Shaping a nanobody against a bacterial chemotaxis protein

A single phenylalanine is the only aromatic residue in the site considered here, on a bacterial chemotaxis protein. It sits on a helical surface rich in glutamates, near a short loop that ends the chain. All structures and binding effects described below are predicted by computation, and none has been measured.

The target sequence is: MSKDSKTLLVGIFDQLRVLRATVAELESVAEIEVDALRGRQTVDVDDSIHLSFMKLQDQIGEMEETLATIAEATGEIPKL

The starting nanobody is: QVQLQESGGGLVAAGGSLRLSCAASGNINYLALMGWYRQAPGKERELVASIFYSGKAKYADSVKGRFTISRDNAKNTVYLAMASLKPEDTAVYYCAALENLGARLGKRDNDDYEYWGQGTQVTVSS

The two are predicted to dock like this:
Amino acid sequence: MSKDSKTLLVGIFDQLRVLRATVAELESVAEIEVDALRGRQTVDVDDSIHLSFMKLQDQIGEMEETLATIAEATGEIPKL
Amino acid sequence: QVQLQESGGGLVAAGGSLRLSCAASGNINYLALMGWYRQAPGKERELVASIFYSGKAKYADSVKGRFTISRDNAKNTVYLAMASLKPEDTAVYYCAALENLGARLGKRDNDDYEYWGQGTQVTVSS
């Protein structure tokens, strides 16, 4: 049981890490596209994009912290 | 690579207060967990407090109600406000940080953080 549980936890943490990196890359691409449109009024779009990516990063972080808390409770991670 | 630099240690009378700071620098992506450890002479290093990126904090029983951990994610800096200091709080205080919470899987040692500071001495006189 603990070997299978550890493998699943490693996999989920890896998926969350990759997801966070992907979201950061997508935000960077979106910022480049907004910069390329300078000379138009894009302030509201830029703020909305930034807020959306901030919310995604916050949600990923919350999932990571919840998973780490569960793993701590099962003894798979030392006291945080 | 991430470097941690502590500051704010020193000599203080019992009942006094100190505020420690730890600034992280280098190639920082995301510091999921930051914390403070301490080690008194002849004793094992122990966790004092830790704080998630979200601001959720945990404390050792011996410091609850007296110490407050906080962080400023924009500055990648963690703080430890220490009040009502006692001689038994005398130790070298170390800052620690972890980018990936999954890196601790299968570890049984509190001291297995990815990055450590050099330490700052806190001395509480009677």

Both chains are numbered sequentially, without an antibody numbering scheme. Initially, the binder's CDR1 rests Y30 on target R20, while CDR2 holds target E65, E72 and L80. CDR3 covers target F13 and reaches the loop around E76 and I77. Each step mutates the template, meaning the best design so far.

If G106->A is made in CDR3, binding is likely to be comparable. The glycine's backbone hydrogen bond to target E76 disappears, but binder L105 forms one to target K6, which may compensate. The template is unchanged.

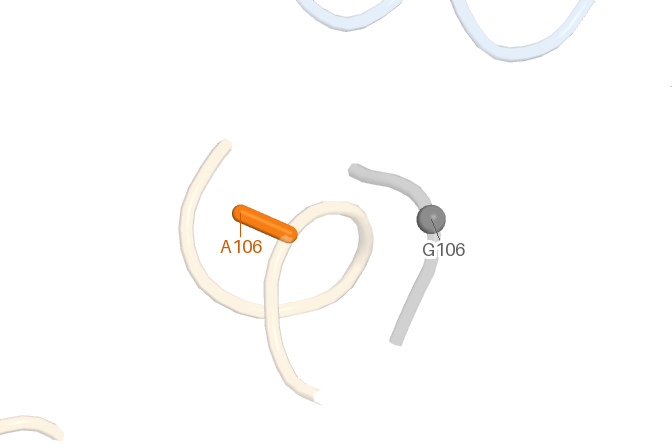
G106->A, with the old binder laid onto the new pose and no target residue near enough to draw; close-ups show old side chains gray, new ones orange and target residues blue. Dashes in these pictures mark polar contacts in a single prediction; a bond that most other predictions lack is treated as absent in the text.

The L33->Y + S54->G + G106->A variant is expected to lose affinity. In the template, CDR1's L33 touches target L80 and CDR2's S54 hydrogen-bonds to target E65. Tyrosine adds bulk and glycine removes a hydroxyl, but the variant has no reliable pose to show which matters.

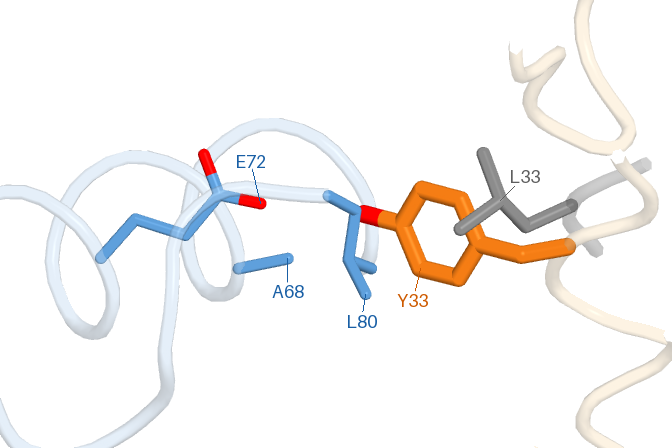
L33->Y, shown with target A68, E72 and L80.

Relative to the template, Y53->R in CDR2 strengthens the predicted association. The tyrosine only grazes target E65, whereas the arginine hydrogen-bonds to it through the backbone. No salt bridge appears, though a positive charge plausibly suits this acidic helix. R53 is carried forward.

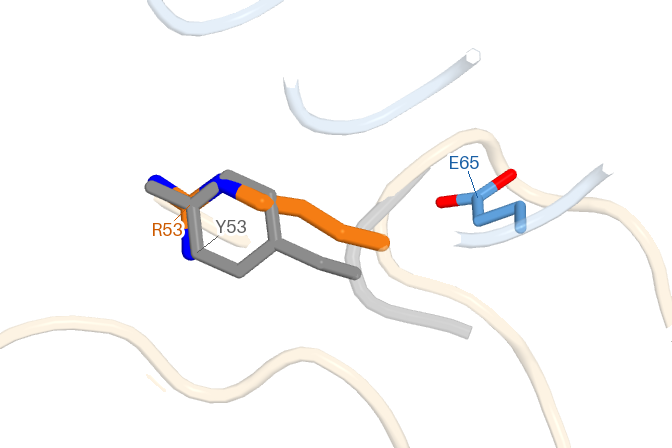
Y53->R, shown with target E65.

What is modeled next is G102->F in CDR3, and it appears to impair binding. The glycine hardly reaches target F13, and the new ring lies against F13 and A68. However, binder K56 loses a salt bridge to target E65, so the added packing may come at a cost elsewhere.

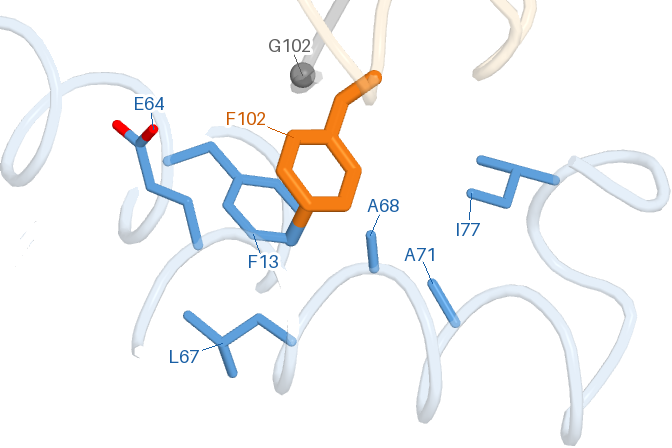
G102->F among target F13, E64, A68 and I77.

Against the target, R53->Y + N100->T + L105->F makes for a worse predicted binder. The template uses R53 at target E65, and CDR3's N100 and L105 at target R17 and the hydrophobic patch of L9, V10, F13 and I77. No dependable pose emerges, although undoing the favorable R53 probably contributes.

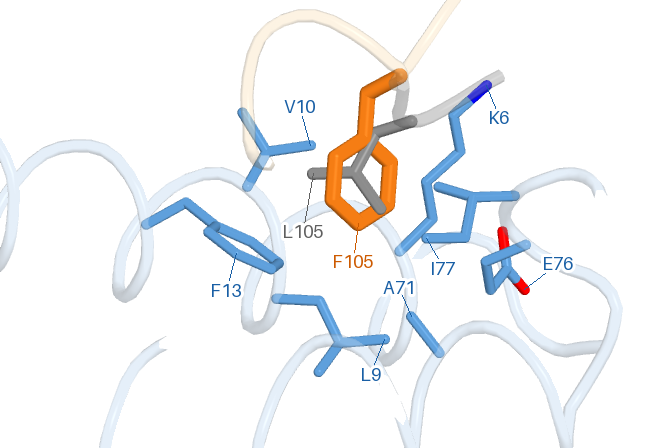
L105->F among target L9, V10, F13 and I77.

If S54->Q + G106->S is made, binding is likely to be poorer. Both original residues make hydrogen bonds, S54 to target E65 and G106 to target E76. The variant's placement is too uncertain to tell what becomes of them.

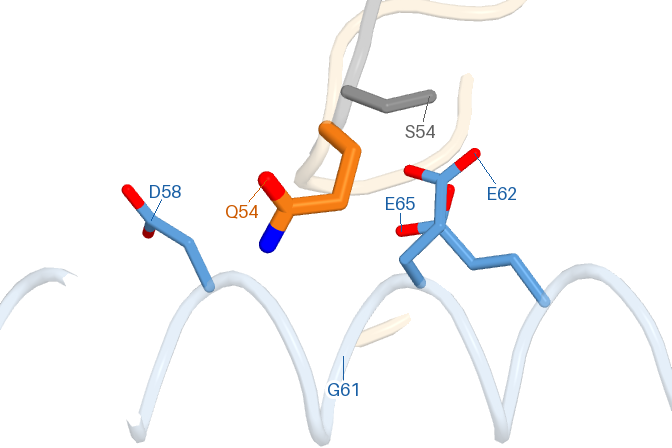
S54->Q beside target D58, G61, E62 and E65.

The Y30->W variant is predicted to gain affinity. Tryptophan keeps the tyrosine's contact with target R20 and extends to Q57. Its broader ring presumably covers more of these long side chains, and aromatic faces pair well with arginine. W30 joins the template.

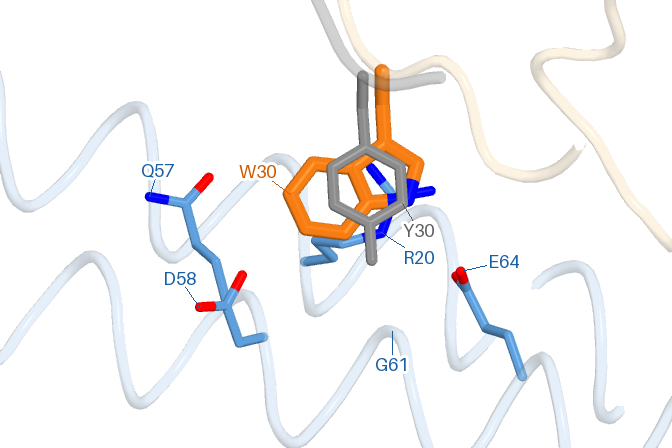
Y30->W beside target R20 and Q57.

Relative to the template, L33->T + E99->D + N110->T greatly weakens the computed association. The original residues only brush the target: L33 at L80, and CDR3's E99 and N110 at R20 and P78/K79, respectively. They may support the binder's loop shapes, but without a trustworthy pose the loss remains unexplained.

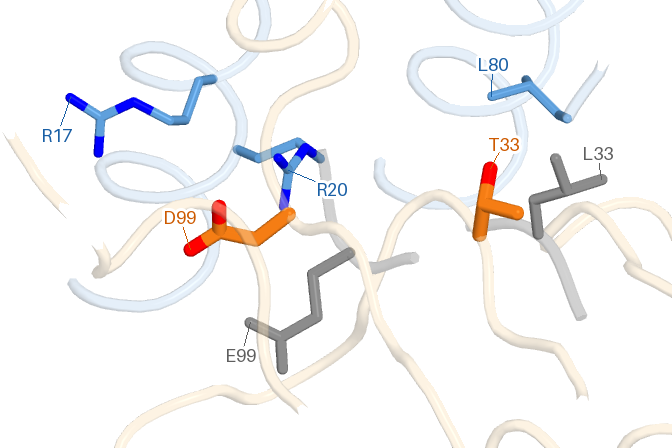
E99->D and L33->T, shown with target R17, R20 and L80.

Modeled together, S54->L + L101->F + L105->F appear to leave binding unaffected. L54 gives up the side-chain hydrogen bond to target E65 but keeps the backbone one and lies along the helix. In CDR3, F101 adds target L80 to its contacts and F105 adds K6. Extra packing may offset the lost bond, and the template stands.

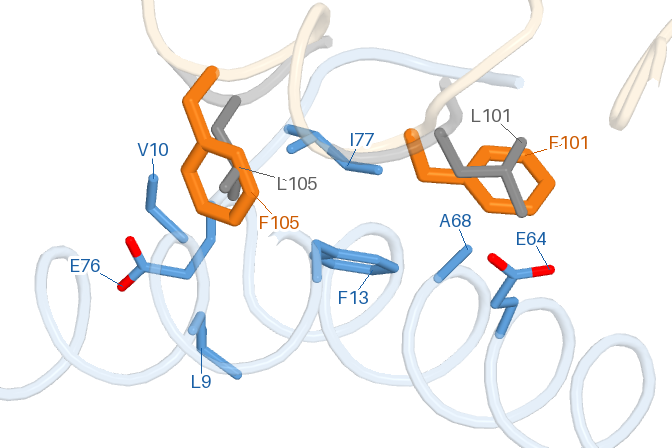
L105->F and L101->F among target V10, F13, E64, A68 and I77.

L101->F + R104->L makes for a better predicted binder. F101 meets the same target residues as the leucine (F13, E64, E65 and A68), perhaps filling the space more fully. CDR3's L104 stays on target I77, a natural partner for a nonpolar side chain. Binder L47, in the framework, now reaches target L80, and binder D112 reaches P78. The pair is adopted, with neither mutation's share isolated.

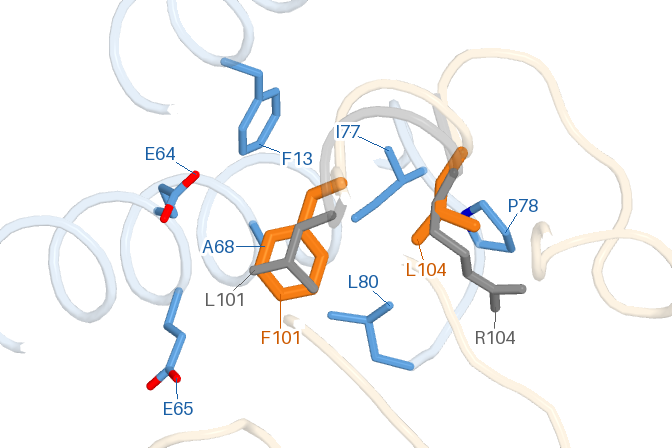
L101->F and R104->L among target F13, E65, A68, I77 and L80.

If G102->F is made on this template, binding is likely to be comparable. The ring now settles on target F13 and D14, rather than F13 and A68. That placement seems tolerated, but it brings no evident benefit and is not retained.

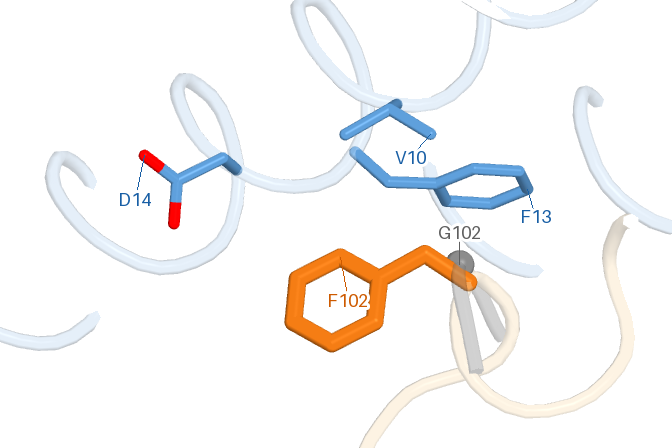
G102->F beside target V10, F13 and D14.

The N100->D + L104->R variant is expected to lose affinity. D100 turns a faint contact into a salt bridge with target R17, but also sits near the like charge of target E64. R104 touches target I77 and P78, while the contacts of binder L47 and D112 vanish. Either repulsion or that rearrangement could outweigh the bridge.

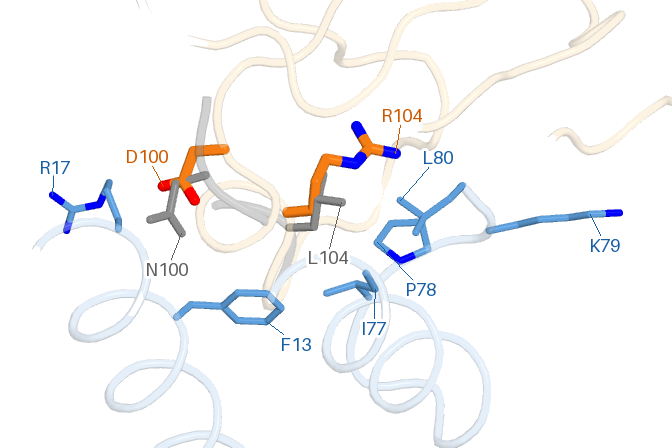
L104->R and N100->D, shown with target F13, R17, I77 and P78.

Relative to the template, G102->Y + D109->S does not alter the predicted association. Tyrosine rests on target F13 and D14 much as phenylalanine does, and CDR3 position 109 remains marginal to target P78. Neither is kept.

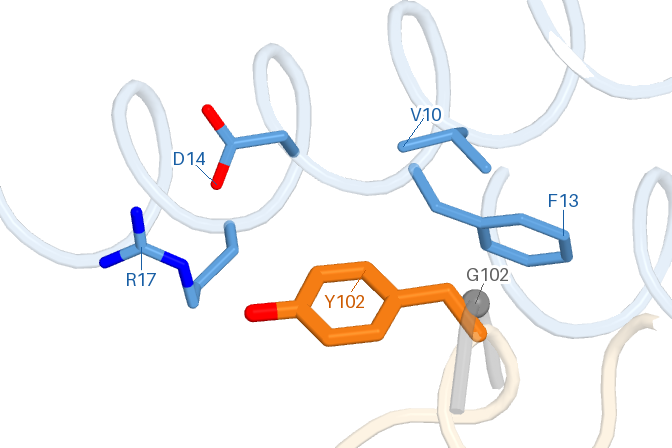
G102->Y beside target V10, F13, D14 and R17.

The next model carries G102->F + L104->W, which appears to impair binding. F102 lies on target F13 and R17, and W104 spreads from target I77 to P78 and L80. Binder L47 and D112 again lose their contacts. Since G102->F alone is neutral on this template, the bulky tryptophan is the likelier cause.

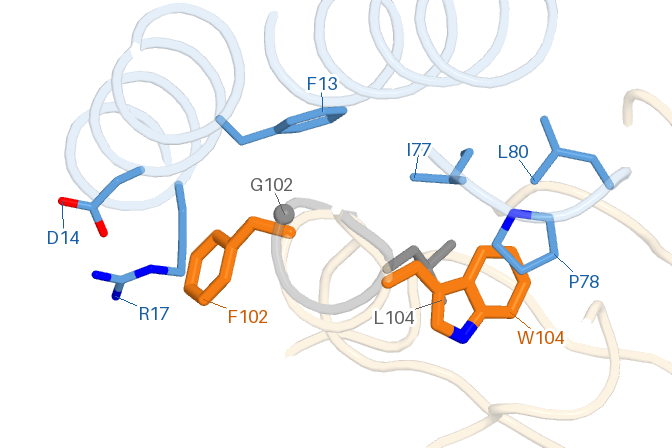
L104->W and G102->F, shown with target F13, R17, I77, P78 and L80.

Against the target, L105->V + D112->G makes for a better binder in the prediction. Valine keeps target L9, V10 and I77, leaves E76, and picks up K6 and F13. G112 relinquishes target P78, while binder K56 forms a salt bridge to target E62 and binder N100 hydrogen-bonds to the F13 backbone. A smaller side chain and a more flexible CDR3 may let the binder settle closer. Both mutations enter the template.

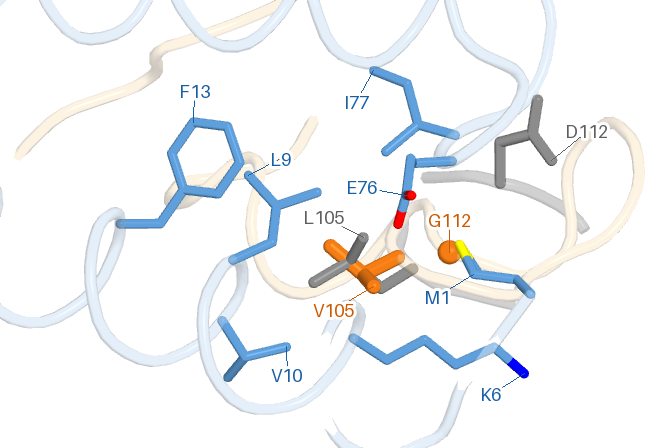
L105->V and D112->G, shown with target K6, L9, V10, F13 and I77.

If K56->H + V105->Y is made, binding is likely to be far poorer. In CDR2, histidine loses the lysine's salt bridge to target E62. Y105 hydrogen-bonds to target E76 but leaves F13, and binder N100 loses its bond there too. Both the lost charge and a large, polar-tipped ring in a greasy patch are plausible causes.

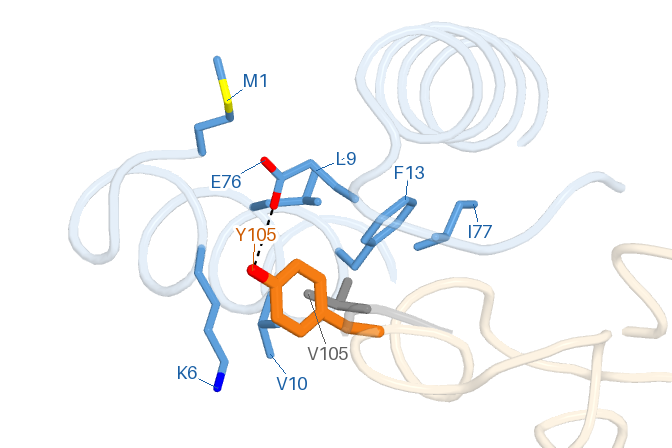
V105->Y among target K6, L9, V10, F13, E76 and I77.

The G106->S variant is predicted to keep the template's affinity. Serine forfeits the backbone bond to target E76 and only skims V10. As with alanine, that bond seems dispensable, though the glycine stays.

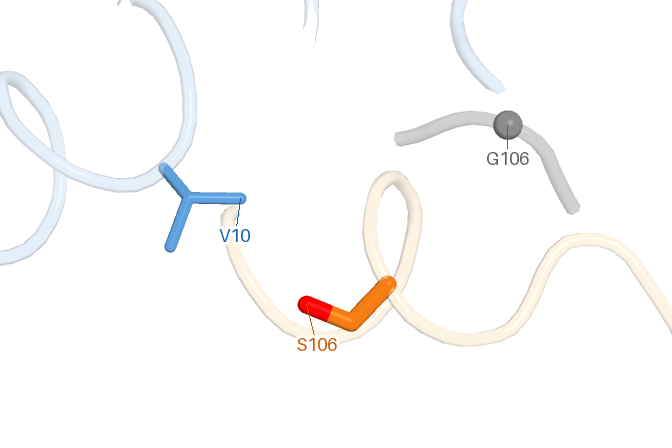
G106->S near target V10, with the old binder laid onto the new pose.

Relative to the template, G102->F + N110->G + E114->D strengthens the modeled association. F102 turns the glycine's slight contacts into packing on target V10, F13 and D14, although binder K56 and N100 lose their polar links. CDR3 positions 110 and 114 have no persistent target contact before or after, so any effect of theirs is probably indirect. All three are carried forward, and the ring cannot be credited alone.

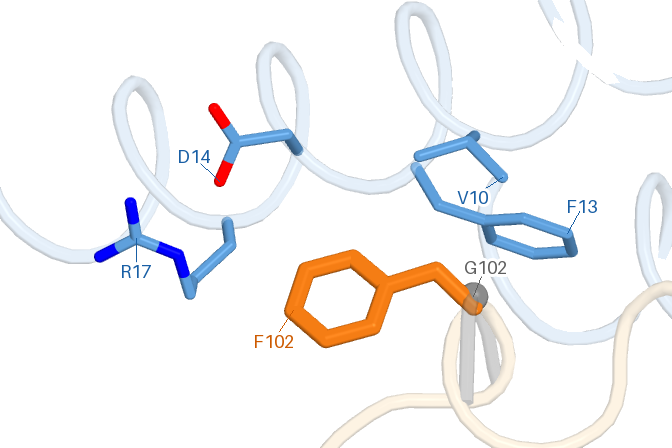
G102->F beside target V10, F13, D14 and R17.

What is modeled here is F52->V + S54->R + N100->S, and it appears to impair binding severely. R54 replaces the serine's side-chain hydrogen bond with salt bridges to target E62 and E65, and position 100 remains peripheral. However, CDR2's V52 no longer reaches target L80, binder L47 also leaves it, and binder K58 cedes its bridge with target E72 to K56. Disturbed packing around L80 may cost more than the new charge pairs supply. The template is retained.

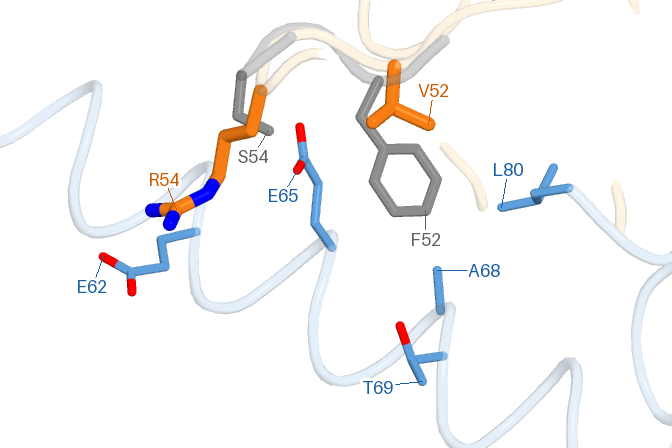
S54->R and F52->V among target E62, E65, A68, T69 and L80.

The best design therefore carries Y30->W + Y53->R + L101->F + G102->F + R104->L + L105->V + N110->G + D112->G + E114->D. It is predicted to bind far better than the start, with a confidently modeled interface.

Its sequence is: QVQLQESGGGLVAAGGSLRLSCAASGNINWLALMGWYRQAPGKERELVASIFRSGKAKYADSVKGRFTISRDNAKNTVYLAMASLKPEDTAVYYCAALENFFALVGKRDGDGYDYWGQGTQVTVSS

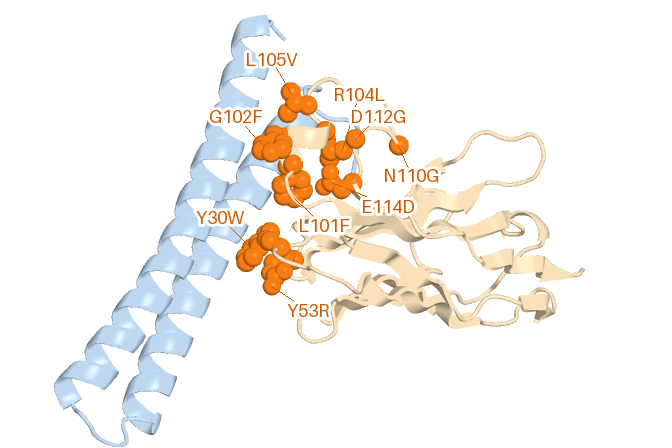
The final complex, with the target pale blue, the binder pale orange and side chains that differ from the start as orange spheres.

The predictions favor a binder that covers the target's nonpolar surfaces with suitably sized side chains. Target F13 is met by aromatic residues at binder 101 and 102, although the ring at 102 accompanies a gain only in combination. Modest aliphatic residues suit 104 and 105, facing target I77 and V10, and tryptophan suits 30, facing R20 and Q57. On the acidic helix, the preferred design pairs binder R53 and S54 with target E65, and K58 with E72, while binder F52, L47 and K58 enclose target L80.

The models argue against tryptophan or arginine at 104 and, less cleanly because other mutations accompany them, against tyrosine at 105, a small residue at 52 and replacement of L33. Additional salt bridges do not ensure better predicted binding, particularly when the packing around target L80 is lost.